Designing a minibinder against a bacterial acetoin dehydrogenase E2 subunit

The target sequence, from the dihydrolipoyllysine-residue acetyltransferase (E2 subunit) of acetoin dehydrogenase: MSCEFQRQHLAITVRGTEIEVAAIHRTGTREPIVFLHGFGSTKEDYADIVRHAAFNDRPFLAYDAPGCGETRCNDLKKISIPLLVDTALAMIDKLGFARFHLVGHSMGGSPR

The starting binder, a 92-residue miniprotein: DDLEDDEEFDVFVFVEDNGKVTFRLREEDLTDEVKRRVEKLVEEFPSIRSYRWEGNRLILQFPEASSREERMRFRGISIEIFFRLLEILESR

The two are predicted to dock like this:
């Protein structure tokens, strides 16, 4: 296990769809950041960013959206914005984030 | 914290417990057309009591949630707007 954050697969069921979500995360007491990658990308876009000094002691969650990266989704036909929303809500709830920042960038782009 | 001013991200959102949600877009992306499309998007959601612009920040106000279920619903709307906002920016 990395001493800076955890890599973990987390099972959720949303809208009747079972999803094994591949996540990287760090917990703590500061307001966390939830990173939502663009389509065609993965949580790995954020793995280097969270190691920088500006993010020291910053809790965060980044995960592969259904249909992307290492996340396993049993029914790819159900991938839709409502499914993505409910996945995000389930992951935020699972990590207990009450207040949070949400960040992202457009599909196929790199962070700027 | 200084993360909210970081231009590395296309969209930065701060979700607060009191129903205030702030969307910061990059100034270079905020054309009149994008602004109009974003306003139409926000107006699809009756739960949003009001919205206003402060420069490149769109500030939404939900009612203060009276239950966990209501809070989750408002968060869901905010996340839906986030994803659809990215689509608007991608298709401009």
């Amino acid at each position: 296990m990395s001493c800076e954050f955890q890599r973990q697969h987390l099972a959720i069921t949303v809208r009747g769809t079972e999803i094994e979500v591949a996540a990287i995360h760090r917990t703590g007491t500061r307001e966390p950041i939830v990173f939502l990658h663009g389509f065609g990308s993965t949580k790995e876009d954020y793995a280097d960013i969270v190691r920088h000094a500006a993010f020291n002691d910053r809790p965060f969650l980044a995960y592969d959206a259904p249909g992307c990266g290492e996340t396993r989704c049993n029914d790819l036909k159900k991938i839709s914005i409502p499914l993505l929303v409910d996945t995000a809500l389930a992951m935020i709830d699972k990590l207990g984030f009450a207040r949070f920042h949400l960040v992202g960038h457009s599909m196929g782009g790199s962070p700027r | 914290d200084d993360l909210e001013d970081d231009e590395e991200f296309d969209v930065f959102v701060f979700v607060e417990d009191n129903g205030k949600v702030t969307f910061r877009l990059r100034e270079e992306d905020l054309t009149d057309e994008v602004k109009r499309r974003v306003e139409k998007l926000v107006e699809e959601f009756p739960s949003i009591r009001s919205y206003r612009w402060e420069g490149n920040r769109l500030i939404l106000q939900f009612p203060e949630a009276s239950s966990r279920e209501e809070r989750m619903r408002f968060r869901g709307i905010s996340i839906e707007i986030f994803f659809r906002l990215l689509e608007i920016l991608e298709s401009r």

The site centres on the target's F100–G104 strand, which pairs with the binder's first strand through backbone hydrogen bonds. The binder's second helix lies against a hydrophobic surface that includes the target's L36, V85, A88 and L89, while its N-terminal loop reaches the target's I33, F35 and F55.

All structures and outcomes here are computed, not measured, and may not reflect real binding. Each round tests a binder mutation against the reference, the best design so far, which is initially the starting binder.

If F14→L is made, the binder is predicted to bind about equally well. On the first strand, F14 touches the target's E31, F100 and H101. Leucine keeps only H101, suggesting that the ring's extra reach adds little. F14 stays.

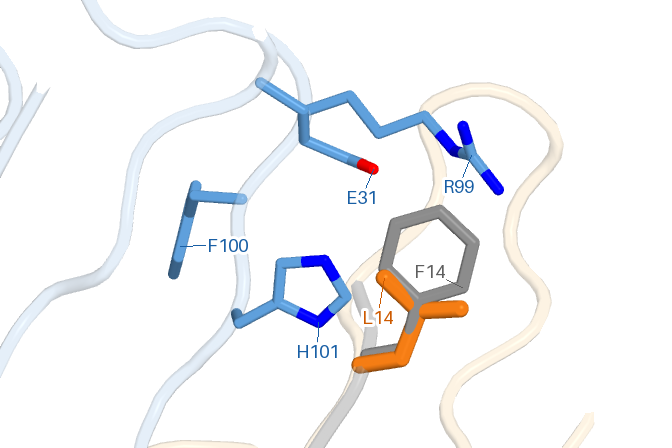
F14→L beside the target's E31, R99, F100 and H101, with the old side chain gray, the new one orange and target residues blue. The close-ups each come from a single predicted structure, whose polar contacts are dashed; a bond that most other predictions lack is treated as absent in the text.

Carrying E7→V, the binder is expected to bind like the reference. This loop glutamate has no lasting partner, whereas valine meets the target's F55. The new hydrophobic contact brings no evident gain, and the mutation is set aside.

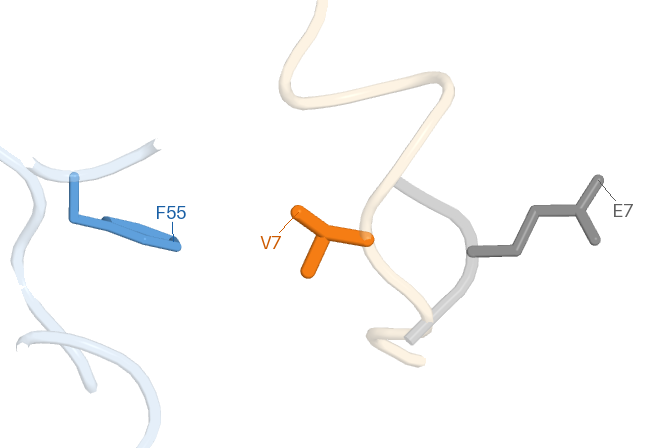
E7→V near the target's F55, with the old binder laid onto the new pose.

Applied to this binder, F14→M is predicted to be neutral for binding. Like leucine, methionine holds the target's H101 and lets go of E31 and F100. Position 14 appears to accept different hydrophobic shapes, and the reference is unchanged.

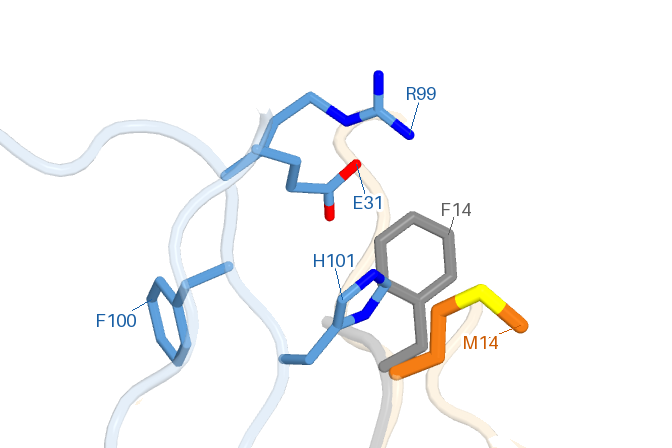
F14→M with the target's E31, R99, F100 and H101.

For the L86→F variant, predicted affinity falls. L86, on the second helix, rests against the target's H105. The phenylalanine instead meets the target's I33, F55, R58 and H101, because the whole binder adopts a different pose. These contacts belong to another arrangement, so they say little about the original spot. L86 is retained.

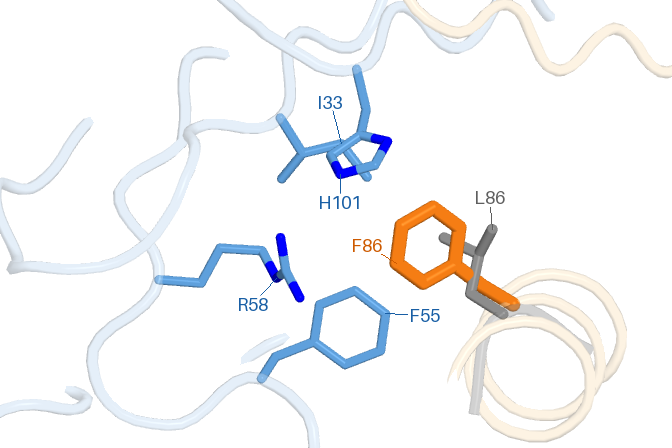
L86→F with the target's I33, F55, R58 and H101, the old binder laid onto the new pose.

Given I79→F, the variant is expected to fall short of the reference. From the same helix, I79 contacts the target's V85, A88 and L89, and the ring extends this to I92, F100 and L102. However, the binder's V15 loses its backbone hydrogen bond to the target's F100, and its F14 loses the target's E31 and F100. The added bulk may pry the end of the strand pair apart. I79 stays.

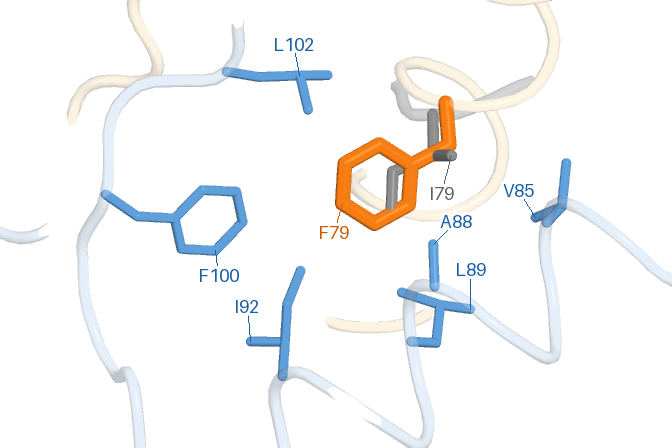
I79→F among the target's V85, A88, L89, I92, F100 and L102.

With R75→I, binding is probably far tighter than the reference's. This helix arginine hydrogen-bonds to the backbone of the target's F97 and A98 and lies against A98 and F100. Isoleucine gives up those bonds and settles against the target's L89 and F100. A compact, nonpolar side chain plausibly suits this greasy surface better than a charged one, which is costly to shield from water. The binder's F14 and E16 also gain packing against the target's R99, and its D17 forms a salt bridge there. This variant becomes the reference.

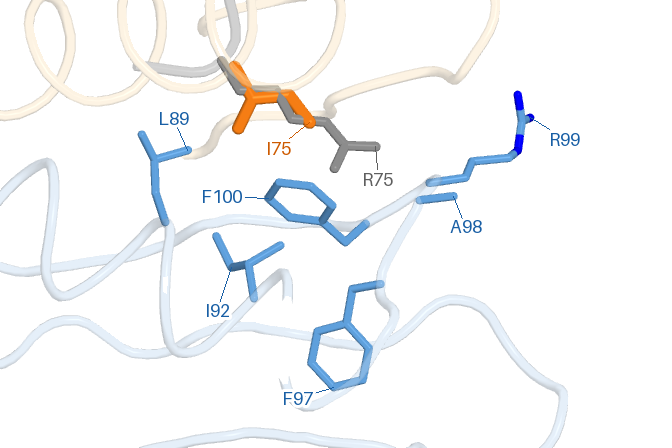
R75→I with the target's L89, I92, F97, A98, R99 and F100.

If G76→V is made, the binder is predicted to bind far worse. The helix glycine only grazes the target's V85 and L89, while valine presses against L89. Glycine may be what lets the helix approach so closely, leaving no room for a branched side chain. G76 is kept.

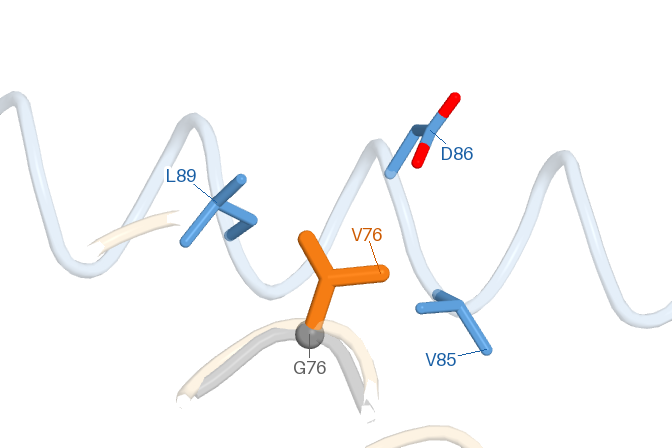
G76→V facing the target's V85, D86 and L89.

Carrying E16→Q, the binder is modelled as binding worse than the reference. At the end of the first strand, E16 lies along the target's R99 and forms a salt bridge with it. Glutamine, similar in size but uncharged, hardly reaches R99, which points to the charge as the useful feature. E16 remains.

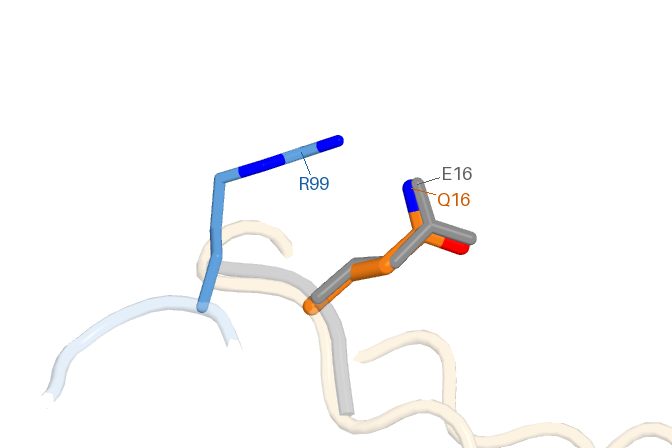
E16→Q beside the target's R99.

D17→S is predicted to be neutral for binding. This loop aspartate also forms a salt bridge with the target's R99, while serine merely brushes A98 and R99. The bridge from position 17 seems more dispensable than the one from position 16. The reference stands.

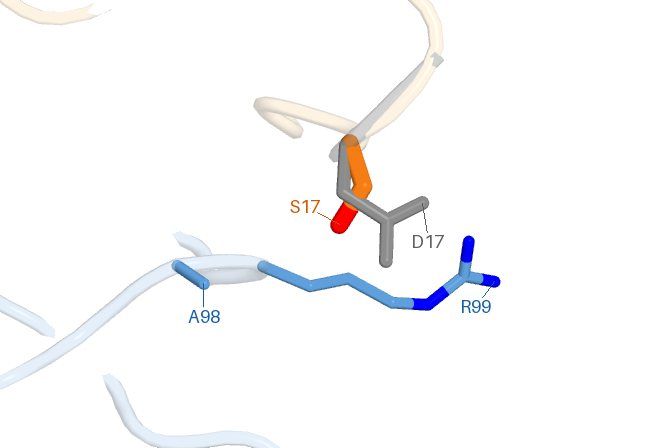
D17→S near the target's A98 and R99.

For the F9→L variant, computed affinity drops. In the loop before the first strand, F9 now touches the target's F35, V103 and H105. Leucine no longer reaches F35, and the binder's L86 also loses the target's H105 and S106. The larger aromatic ring probably helps seat this end of the interface, and it stays.

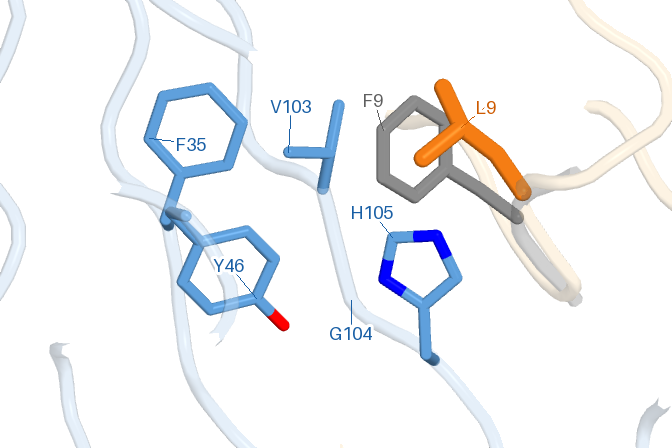
F9→L with the target's F35, Y46, V103, G104 and H105.

Given D10→E, the variant is expected to equal the reference. D10 opens the first strand, sharing a backbone hydrogen bond with the target's G104, touching H105 and hydrogen-bonding to S106. Glutamate loses the G104 and H105 contacts but keeps the bonds to S106, which may be enough. It is not adopted.

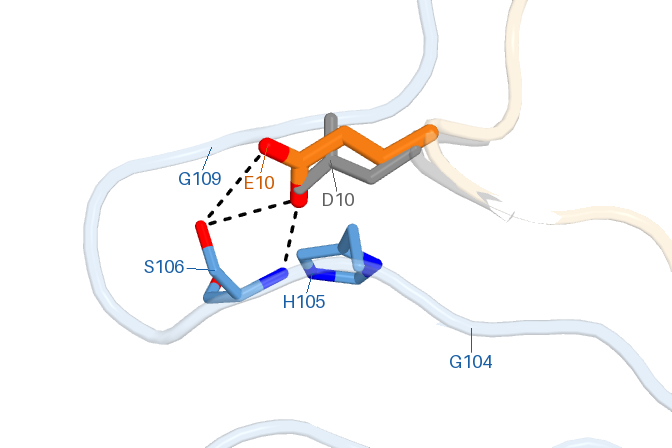
D10→E with the target's G104, H105, S106 and G109.

With R71→F, binding is probably looser than the reference's. This helix arginine skims the target's A98. Phenylalanine makes firmer contact there, but the binder's F14 and E16 stop packing against the target's R99. A rigid ring may disturb this loop of the target, where a flexible arginine can turn toward water. R71 is retained.

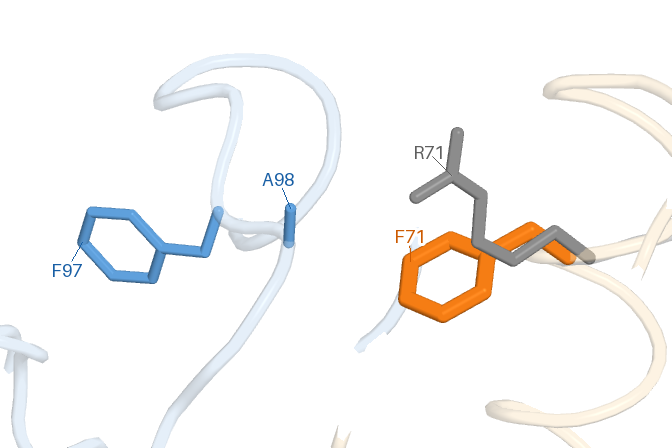
R71→F next to the target's F97 and A98.

If L3→H is made, the binder is predicted to bind worse. Near the N-terminus, L3 sits against the target's I33 and F55, whereas the more polar histidine finds no stable partner. The loop likely loses a hydrophobic anchor, so L3 stays.

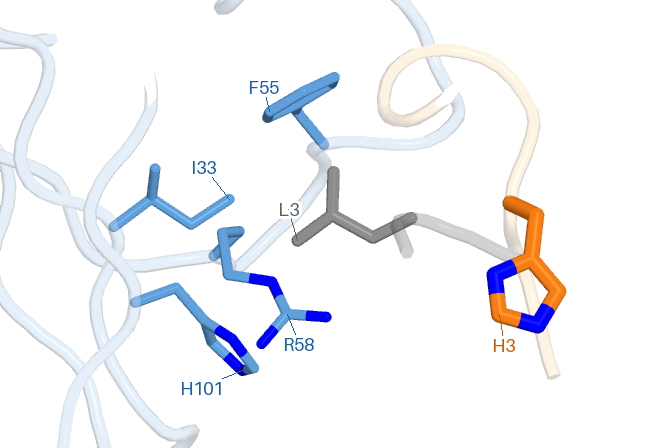
L3→H with the target's I33, F55, R58 and H101.

Carrying F12→A, the binder is expected to bind better than the reference. In the middle of the first strand, F12 lies against the target's H101 and V103, while alanine makes only glancing contact with L102 and V103. The binder's L3 also loses the target's F55, and its E16 no longer packs against the target's R99. The contacts do not explain the gain, though the ring may have fitted awkwardly. This variant, which also carries I75, becomes the reference.

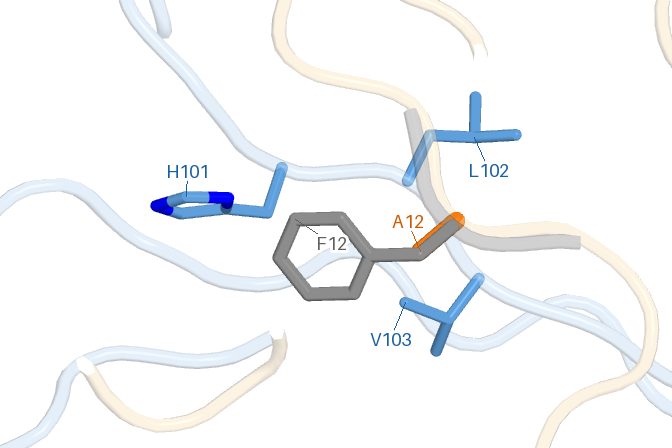
F12→A opposite the target's H101, L102 and V103.

Applied to this binder, V15→I is predicted to be neutral. Both residues touch the target's F100 and share a backbone hydrogen bond with it. Both are also β-branched and suit a strand, so the extra carbon seems immaterial. V15 stays.

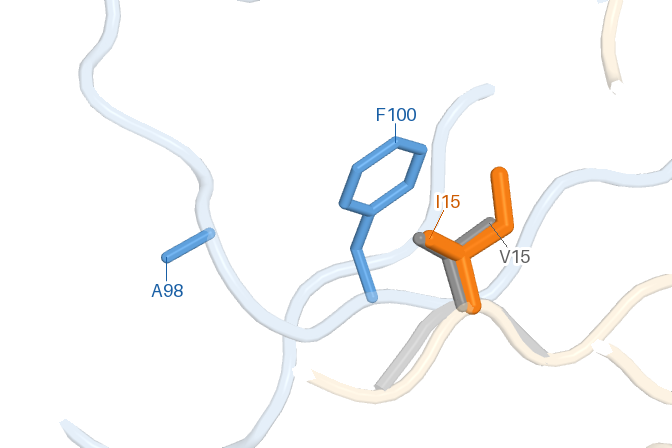
V15→I with the target's A98 and F100.

For the D10→S variant, predicted affinity stays level. Serine preserves the backbone bond to the target's G104, the contact with H105 and the hydrogen bonds to S106. Taken with the glutamate result, this suggests that position 10 can use various hydrogen-bonding side chains and needs no charge. The reference is unchanged.

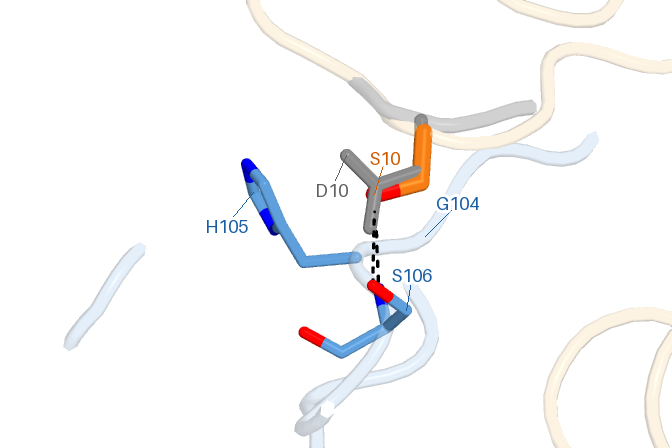
D10→S with the target's G104, H105 and S106.

Given A12→K, the variant is expected to match the reference. Lysine makes fuller contact with the target's V103 than alanine does. Since a long, flexible side chain is tolerated, the earlier gain probably comes from removing the ring more than from smallness itself. A12 is kept.

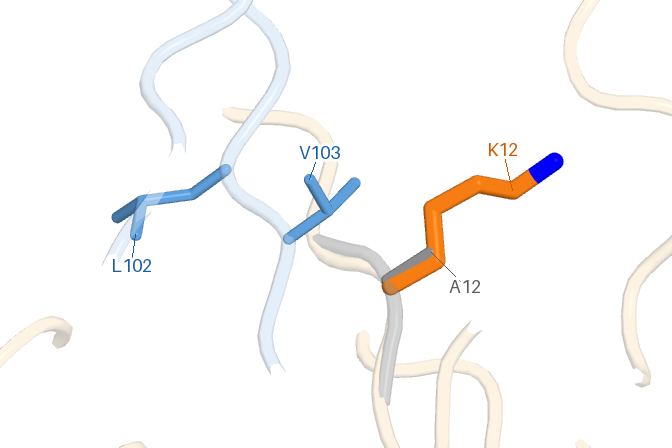
A12→K opposite the target's L102 and V103.

With E8→D, binding is probably indistinguishable from the reference's. This loop glutamate makes a backbone hydrogen bond to the target's H105 and touches P111. The shorter aspartate keeps the bond and loses P111, so that contact appears minor. E8 remains.

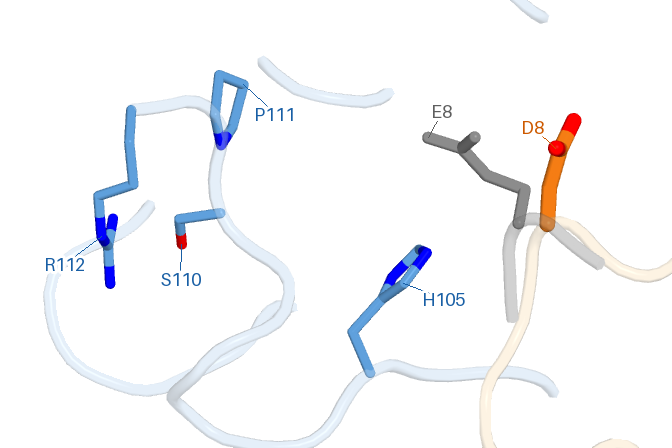
E8→D with the target's H105, S110, P111 and R112.

If L86→F is made on the present reference, the binder is predicted to bind equally well. Leucine touches the target's H105 and S106, and this time the ring stays there and adds G104, while the binder's E90 loses its packing against the target's M107. Before I75 and A12 were present, the same mutation changed the pose. Together they may hold the binder in place more securely, but the ring still offers no gain and is not adopted.

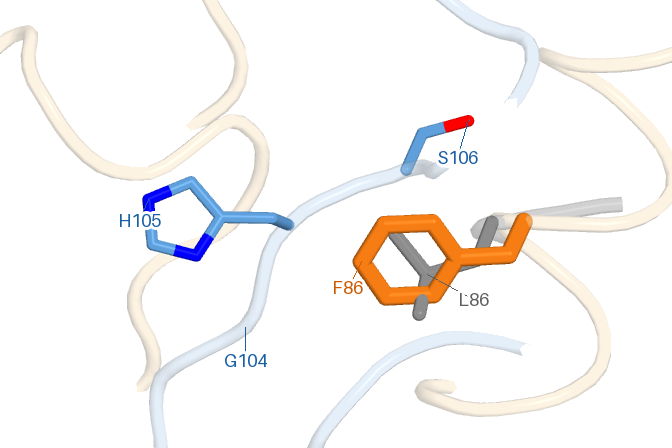
L86→F with the target's G104, H105 and S106.

The best design overall carries F12→A + R75→I. It is predicted to bind far better than the starting binder, and its interface is modelled with confidence.

The final sequence: DDLEDDEEFDVAVFVEDNGKVTFRLREEDLTDEVKRRVEKLVEEFPSIRSYRWEGNRLILQFPEASSREERMRFIGISIEIFFRLLEILESR

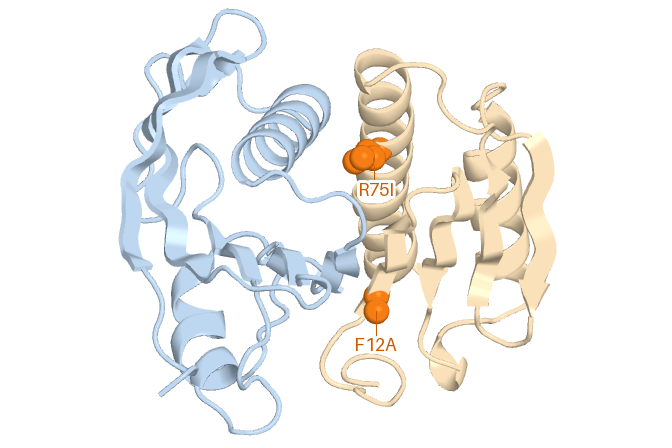
The whole final complex, with the target pale blue, the binder pale orange and the side chains that differ from the start as orange spheres.

The predictions favor a binder that pairs its strand, through positions 10, 11, 13 and 15, with the target's F100–G104, and lays a closely fitting hydrophobic helix alongside. On that helix they favor isoleucine at 75 against the target's L89 and F100, glycine at 76 and isoleucine at 79. The binder's M72, F82 and F83 also line this face, though they are untested. Around that core, the preferred features are an aromatic ring at 9 for the target's F35, a hydrophobic residue at 3 for its I33, an acid at 16 for its R99, and alanine or lysine at 12. Binder positions 7, 8, 10, 14, 15 and 17 tolerate the substitutions tried.

The predictions disfavor arginine at 75, valine at 76, and phenylalanine at 12, 71 or 79, while phenylalanine at 86 is neutral at best. Added bulk can create contacts and still lower predicted affinity, so each side chain is best judged by how it fits and what it does to its neighbours.